# Mutations in an antibody Fv against bacterial 3-dehydroquinate dehydratase

Target, 3-dehydroquinate dehydratase: MADIAVIHGPNLNMLGKREPEIYGAMEFDQLNEAIRRMGEQLGHNVQIFQSNHEGAIVDYIQGLSGKSNAIVINPGAFTHTSIAIRDALLAVGIPVIEVHMSNIHKREKFRTKSYICDIALGSIIGFGAQSYLLALAALSGVLGGQKQ

Starting Fv, numbered sequentially along each chain: VH: DVQLQESGPSLVKPSQTLSLTCSVTGDSITSNLWSWIRKFPGNRLEYMGYVLSDRFINYNPSLKSRISITRDTSKNQYYLDLNSVTTEDTATYYCANDFFAYWGQGTLVTVSA VL: DIVLTQSPATLSVTPGNSVSLSCRASQSVIFFLHWYQQKSHESPRLLIKYAKESLSGIPSRFSGSGSGTDFTLSINSVETEDFGMYFCQQLGSLLPTFGGGTKLEIK

Modelled complex:
């Protein structure tokens, strides 16, 4: 059993209301239901946090120190700009998987840089809601070596 | 434009290891999720597992003690090894990617003495 | 494991008529459900993704509906090329699973 924080960045709360050709028709509540169900199937405690505010995400990450075993983060647009989130993740030292619902490498050129990808265990990109589910499944393998 | 092709033996003896290769063209195996699925006589499909990266590998729990999925990025190939086979492992084996949008042609493997 | 029960097991239809194929999940899969067609000696072909999303190159007579535990594949005006096996698949859990299939055959 592990404590996993799932963090959604800006605008993910609008899922199902914009750009369905990029994100599909899934609503944000349905995404979070899927995330919680996967966590239950894996025997994990999942907490979900969303904010449009960089500082709120930083503060939330800092509060995970000593409490969470892993982070799944979709930083949204902050992926491409936020040294602050990057530094918060480095400071807590918690294993991180970066996820994106869309293939950010097939969108605007300014979306190809990630300040998170080089400090994460890995990135799962372009599988819609499945990106989060794959990340949760991957953490079971990674954290399994930490069980005693 | 992604194409997958299974290759390997069509006959394997019980207790041996079944080894199959999936050759991929039109995409790099480092950029996607690569799966093995098998279809038993009687039309039952079973998901066997996937590799996403060297760290992100997942296996069907019923096979976990016997299965290994690996890849060779220099050859753009990924592999299935299934140890200690029995006649119940007789099936058509498929490689597939991208949440099963693309499938290989399938290869029948018979396990018989 | 999430069990998918497809009904009926066999469906006989005269070309030109419309049919509905059922897939019931033992637990909610929200809408993480795909539909496949498999004709004899062919690989499975993805028809519908995420319960109801259309794919390029799939005839418009195929449509999907449902969410949660109950899903339907509809084929309006069945054509002779539509006969074969149809499978549903869930991807809402750690282990993707498939239904047992529905055979669509000429009446």
């Amino acid at each position: 059993m592990a404590d996993i924080a799932v963090i959604h960045g800006p605008n993910l709360n609008m899922l199902g209301k914009r750009e369905p050709e990029i994100y599909g028709a899934m609503e944000f509540d349905q995404l979070n239901e899927a995330i919680r169900r996967m966590g239950e199937q894996l025997g994990h405690n999942v907490q979900i946090f969303q904010s449009n505010h960089e500082g709120a995400i930083v503060d939330y990450i800092q509060g995970l120190s000593g409490k969470s075993n892993a982070i799944v983060i979709n930083p949204g647009a902050f992926t491409h700009t936020s040294i602050a989130i990057r530094d918060a993740l480095l400071a807590v030292g918690i294993p991180v998987i970066e996820v994106h619902m869309s293939n950010i490498h097939k969108r605007e050129k300014f979306r190809t840089k990630s300040y998170i990808c080089d400090i994460a265990l890995g990135s799962i990109i372009g599988f819609g809601a499945q990106s989060y589910l794959l990340a949760l499944a991957a953490l079971s393998g990674v954290l399994g070596g930490q069980k005693q | 434009d992604v194409q997958l092709q299974e290759s390997g033996p069509s006959l394997v003896k019980p207790s041996q290891t079944l080894s199959l290769t999936c050759s991929v063209t039109g995409d790099s195996i480092t950029s996607n999720l690569w799966s093995w699925i098998r279809k038993f006589p009687g039309n039952r499909l079973e998901y066997m597992g996937y590799v996403l990266s060297d760290r992100f590998i997942n296996y069907n729990p019923s096979l976990k003690s016997r299965i290994s999925i690996t890849r060779d990025t220099s050859k753009n190939q990924y592999y299935l090894d299934l140890n200690s086979v029995t006649t119940e492992d007789t099936a058509t084996y498929y490689c597939a990617n991208d949440f099963f949008a693309y499938w290989g042609q399938g290869t029948l493997v018979t396990v018989s003495a | 494991d999430i069990v998918l029960t497809q009904s009926p097991a066999t469906l006989s239809v005269t070309p030109g008529n419309s049919v509905s194929l059922s897939c019931r999940a033992s637990q909610s899969v929200i809408f993480f459900l795909h539909w496949y067609q498999q004709k004899s000696h062919e690989s499975p072909r993805l028809l519908i993704k995420y319960a109801k999303e259309s794919l390029s190159g799939i005839p418009s007579r195929f449509s999907g509906s449902g969410s949660g535990t109950d899903f339907t594949l509809s084929i309006n005006s069945v054509e002779t090329e539509d006969f074969g096996m149809y499978f549903c698949q869930q991807l809402g859990s750690l282990l993707p699973t498939f239904g047992g299939g529905t055979k669509l055959e000429i009446k």

All structures and changes in binding described here were predicted by computation, and none was checked by experiment.

## VH Leu33Val and VH Phe99Ile

VH Leu33 in CDR-H1 and VH Phe99 in CDR-H3 both rested on target Phe127 and Leu134, and Phe99 also met target Gln130. The double mutant was predicted to bind worse than the starting design, which remained the template.

Val33 kept both partners, but Ile99 made no lasting contact, and the Fv shifted, rearranging other VH contacts. Losing the aromatic ring probably loosened this hydrophobic patch, although neither mutation was tested alone.

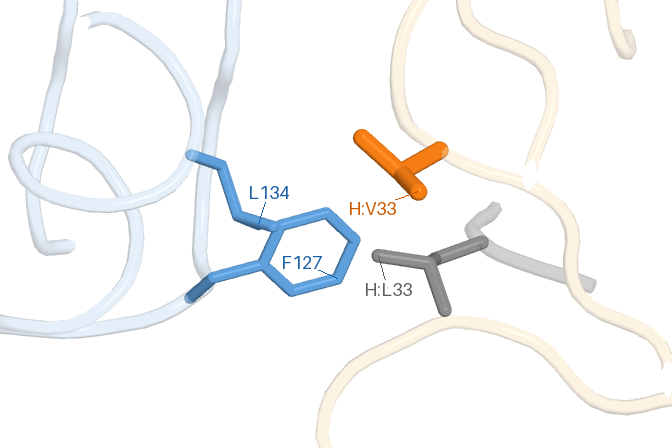
VH Leu33Val beside target Phe127 and Leu134, with the old side chain in gray, the new one in orange and target residues in blue. Dashes in these pictures mark polar contacts in a single prediction; the discussion ignores those that don't recur across predictions.

## VL Gly92Arg

VL Gly92 in CDR-L3 only grazed target Met38 and Gln41. Arginine here left the Fv a far weaker predicted binder and was dropped.

The mutant could not be placed reliably on the target. A long, positively charged side chain may have been hard to accommodate so close to target Arg37.

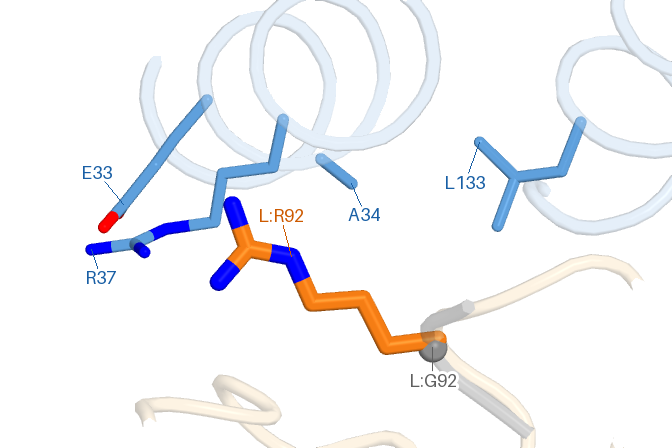
VL Gly92Arg, overlaid on the template's pose, with target Glu33, Ala34, Arg37 and Leu133.

## VH Phe56Glu

VH Phe56 in CDR-H2 lay against target Ile97, Gly122, Ile124 and Ala138. Modelling glutamate in its place suggested much poorer binding, so the phenylalanine stayed.

No dependable binding mode emerged. This nonpolar patch presumably offered a carboxylate nothing to make up for the water it would shed on burial.

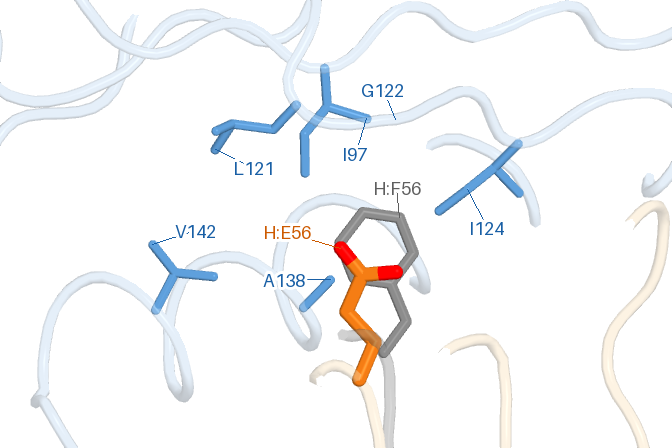
VH Phe56Glu among target Ile97, Gly122, Ile124 and Ala138.

## VL Gly92Ala

This mutation added a methyl group to VL Gly92, at the fringe of target Met38 and Gln41. Taken on its own, it appeared neutral for predicted binding, and the template kept glycine.

Alanine brushed the same two residues just as lightly. The methyl seemed to fit but was probably too short to add useful packing.

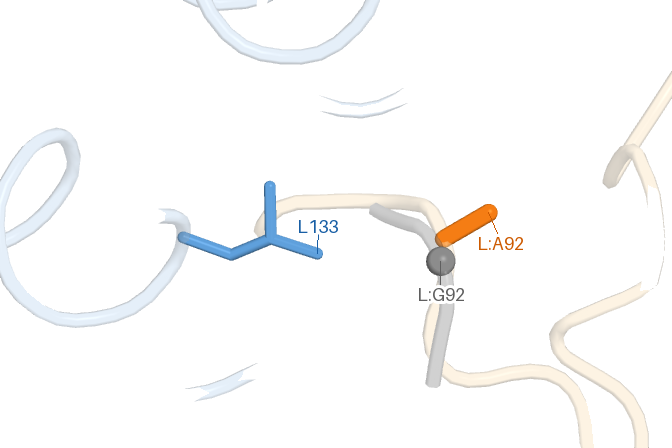
VL Gly92Ala near target Leu133.

## VH Tyr50Asn and VL Phe32Pro

VH Tyr50 in CDR-H2 touched target Leu134, while VL Phe32 in CDR-L1 sat among target Met26, Ala34, Ala129, Gln130 and Leu133. With both mutations applied, computed binding was sharply reduced, and neither was kept.

The complex was too uncertain for contacts to be assigned. Two aromatic rings were gone, and proline may also have distorted CDR-L1, but these effects could not be separated.

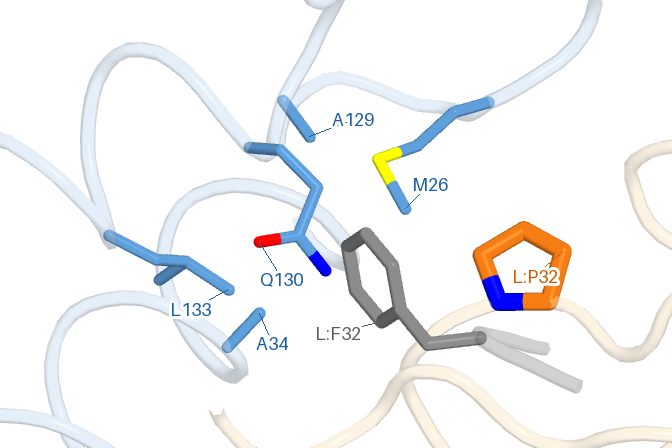
VL Phe32Pro with target Met26, Ala34, Ala129, Gln130 and Leu133.

## VH Phe99Tyr and VL Phe32Tyr

Two rings each gained a hydroxyl: VH Phe99, which lay on target Phe127, Gln130 and Leu134, and VL Phe32, whose neighbours included target Met26, Ala129 and Leu133. This mutant was predicted to bind far worse, and the template was unchanged.

It found no convincing position on the target. At least one site probably lacked room or a hydrogen-bond partner for the hydroxyl, though which one remained unclear.

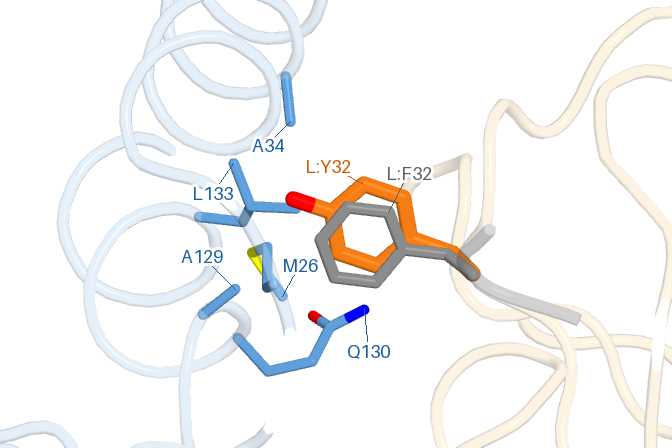
VL Phe32Tyr with target Met26, Ala34, Ala129, Gln130 and Leu133.

## VL Gly92Leu

VL Gly92, still in only glancing contact with target Met38 and Gln41, was changed to leucine. That left the Fv a stronger predicted binder, and the mutant became the template.

Leu92 packed against Ala34 on a target helix. It apparently reached a surface that alanine could not, without bringing arginine's charge.

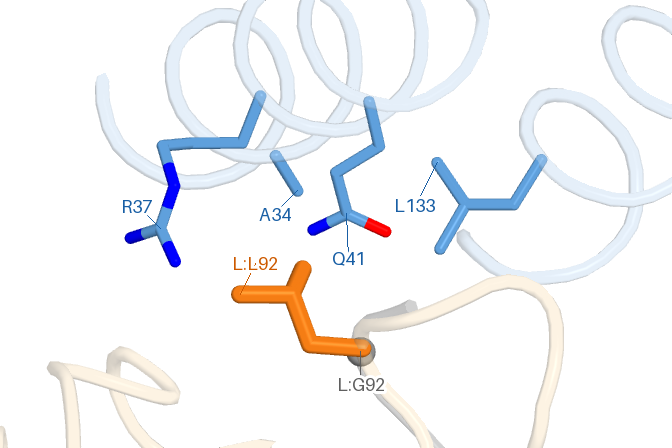
VL Gly92Leu with target Ala34, Arg37, Gln41 and Leu133.

## VL Leu94Gly

In the new template, VL Leu94 in CDR-L3 leaned on target Leu42. The calculation for glycine suggested much poorer binding, so leucine was retained.

No trustworthy pose was obtained. Removing the side chain likely cost a hydrophobic anchor and may also have made the loop more flexible.

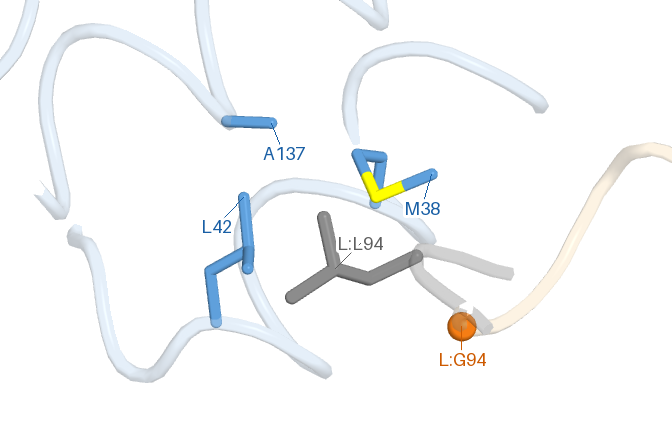
VL Leu94Gly with target Met38, Leu42 and Ala137.

## VH Tyr50Thr

Threonine replaced VH Tyr50, which had rested on target Leu134. By itself, this mutation appeared to disfavor binding in the model, and it was set aside.

Thr50 had no stable contact with the target, and VH Phe56 lost its hold on target Ile97. Threonine was probably too short to reach Leu134, and the tyrosine may also have helped position the rest of CDR-H2.

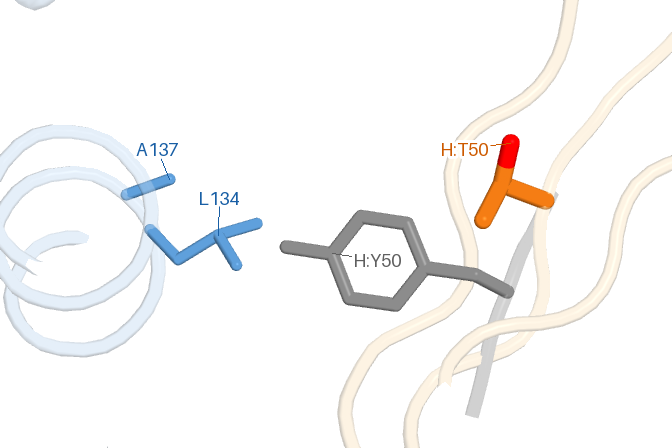
VH Tyr50Thr with target Leu134 and Ala137.

## VL Leu92Ile

VL Leu92, lying against target Ala34, was exchanged for its isomer. With isoleucine in place, predicted binding was roughly maintained, and the template kept leucine.

Ile92 touched target Ala34 and Arg37, while VL Phe31 lost contact with target Met26. Nonpolar bulk seemed to matter more at this position than where the side chain branched.

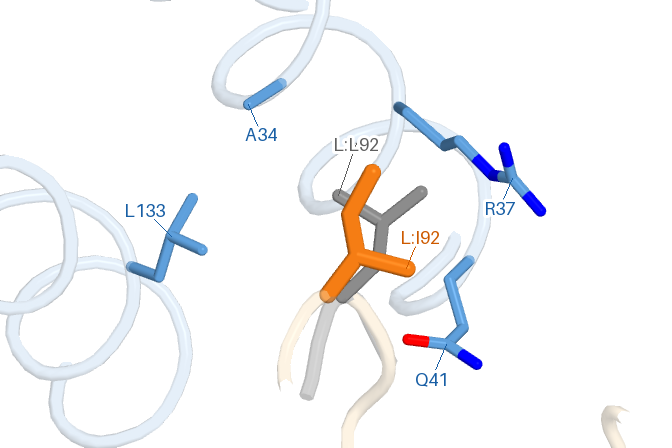
VL Leu92Ile with target Ala34, Arg37, Gln41 and Leu133.

## VL Phe31Tyr and VL Leu91Phe

VL Phe31 in CDR-L1 contacted target Met26 and Gln30, and the backbone of VL Leu91 in CDR-L3 was hydrogen-bonded to target Gln130. The double mutant was computed to bind worse and was not carried forward.

Tyr31 held Gln30 but lost Met26. Phe91 kept the hydrogen bond and added packing against target Gln130 and Leu134. Elsewhere, VH Phe56 reached target Leu121, and VL Tyr50 reached Met26. With these gains, the contacts did not readily explain the decline, and neither mutation could be singled out.

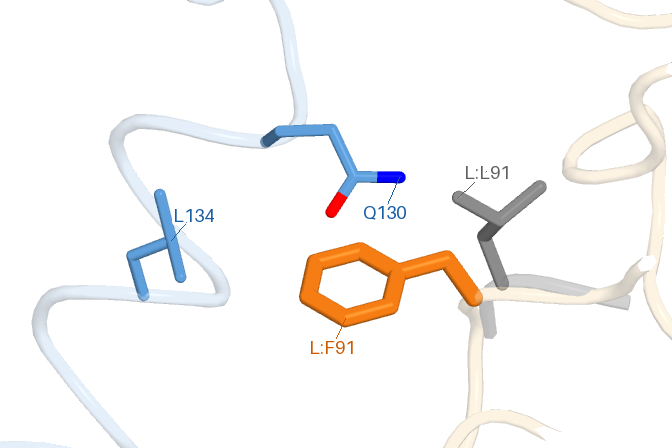
VL Leu91Phe with target Gln130 and Leu134.

## VL Phe31Ile

The ring of VL Phe31, over target Met26 and Gln30, gave way to a smaller branched side chain. Modelling suggested better binding, and Ile31 joined Leu92 in the template.

Ile31 kept both partners. In CDR-L2, VL Tyr50 now met target Met26, and VL Glu53 hydrogen-bonded to the backbone of target Ala25. Packing against target Gln130 passed from VL Phe32 to VL Leu91. The smaller residue may have let CDR-L2 settle closer to the target loop around Met26.

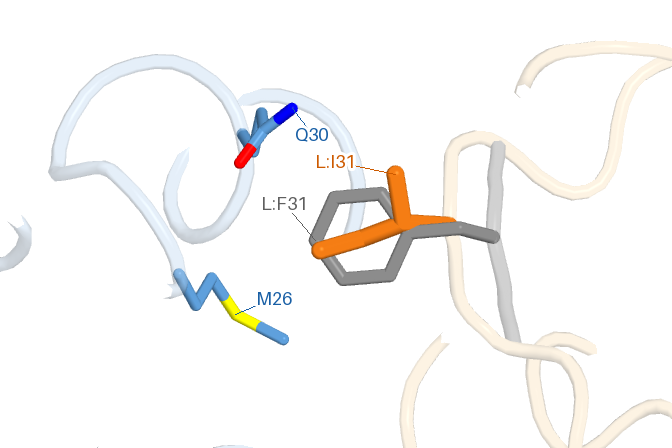
VL Phe31Ile with target Met26 and Gln30.

## VL Leu92Ala

VL Leu92 by now lay against both Ala34 and Arg37 of the target. Trimming it to alanine left a weaker predicted binder, so leucine stayed.

Ala92 lost both contacts and merely skimmed target Met38. This agreed with the earlier tie between alanine and glycine, and supported the view that the position needed a longer nonpolar side chain.

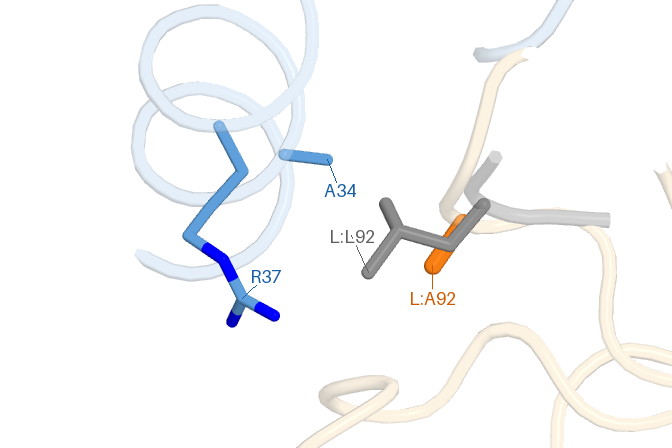
VL Leu92Ala with target Ala34 and Arg37.

## VL Ser93Tyr

VL Ser93 in CDR-L3 made only marginal contact with target Met38 and Gln41. On its own, tyrosine here appeared to disfavor predicted binding, and it was not adopted.

Tyr93 formed a hydrogen bond to target Arg37 and packed against Gln41, so the contacts did not account for the result. Fitting the large ring may have strained the loop.

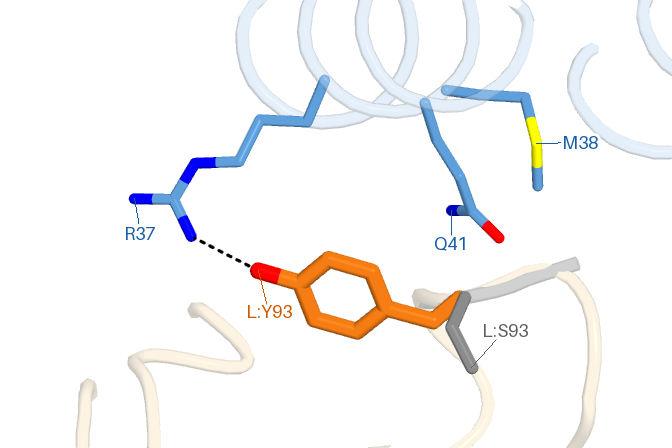
VL Ser93Tyr with target Arg37, Met38 and Gln41.

## VL Glu53Asp and VL Ser93Thr

VL Glu53 touched target Gly24 and hydrogen-bonded to the backbone of Ala25, while VL Ser93 sat at the edge of target Met38 and Gln41. With both mutations applied, binding was expected to be enhanced, and the pair entered the template.

Asp53 and Thr93 reproduced the old contacts, leaving the gain unexplained. A shorter acid might have held its hydrogen bond with less loss of freedom, or threonine might have steadied CDR-L3, but neither mutation was isolated.

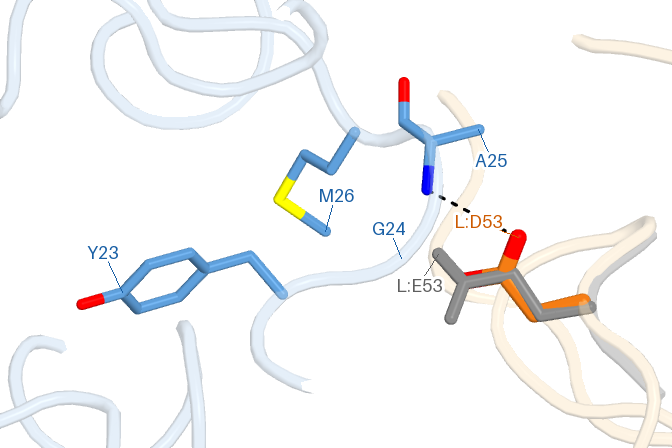
VL Glu53Asp with target Tyr23, Gly24, Ala25 and Met26.

## The design with VL Phe31Ile, Glu53Asp, Gly92Leu and Ser93Thr

The best design carried these four VL mutations with VH unchanged, and it was predicted to bind far better than the starting Fv.

Final sequence: VH: DVQLQESGPSLVKPSQTLSLTCSVTGDSITSNLWSWIRKFPGNRLEYMGYVLSDRFINYNPSLKSRISITRDTSKNQYYLDLNSVTTEDTATYYCANDFFAYWGQGTLVTVSA VL: DIVLTQSPATLSVTPGNSVSLSCRASQSVIIFLHWYQQKSHESPRLLIKYAKDSLSGIPSRFSGSGSGTDFTLSINSVETEDFGMYFCQQLLTLLPTFGGGTKLEIK

Its interface was modelled with confidence and included hydrogen bonds from the backbones of VL Ser28, Leu91 and Leu94 to target Arg37, Gln130 and Gln41, respectively.

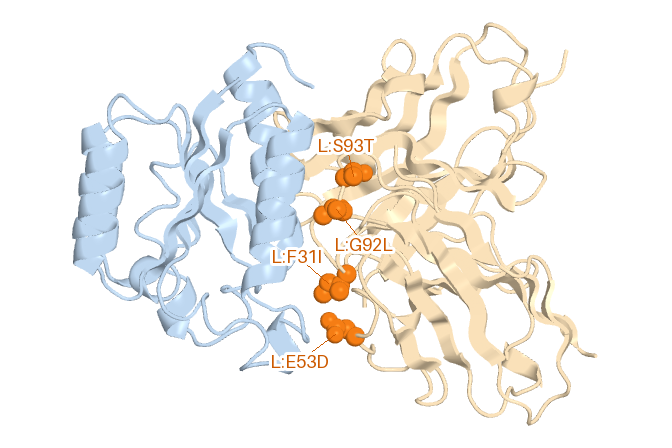
The whole final complex, with the target in pale blue, the Fv in pale orange and side chains that differ from the start as orange spheres.

## What the predictions favored

The predictions favored a largely hydrophobic interface. In VH, this meant Phe99 and Leu33 on target Phe127 and Leu134, the long aromatic Tyr50 on Leu134, and Phe56 on target Ile97, Ile124 and Ala138. In VL, it meant Phe32 among target Met26, Ala34, Ala129 and Leu133, and Leu94 against target Leu42. The evidence for VH Leu33, VH Phe99 and VL Phe32 came only from their contacts and from double mutants.

Around that core, the preferred VL residues were leucine or isoleucine at 92, facing target Ala34 and Arg37, and a compact isoleucine at 31, over target Met26 and Gln30. VL Asp53 and Thr93 were favored as a pair.

The predictions argued against shrinking the hydrophobic anchors, placing glutamate at VH 56 or arginine at VL 92, and converting VH Phe99 and VL Phe32 to tyrosine together. They also counselled caution with new aromatic rings in CDR-L3, since both mutants carrying one gained contacts yet were computed to bind worse.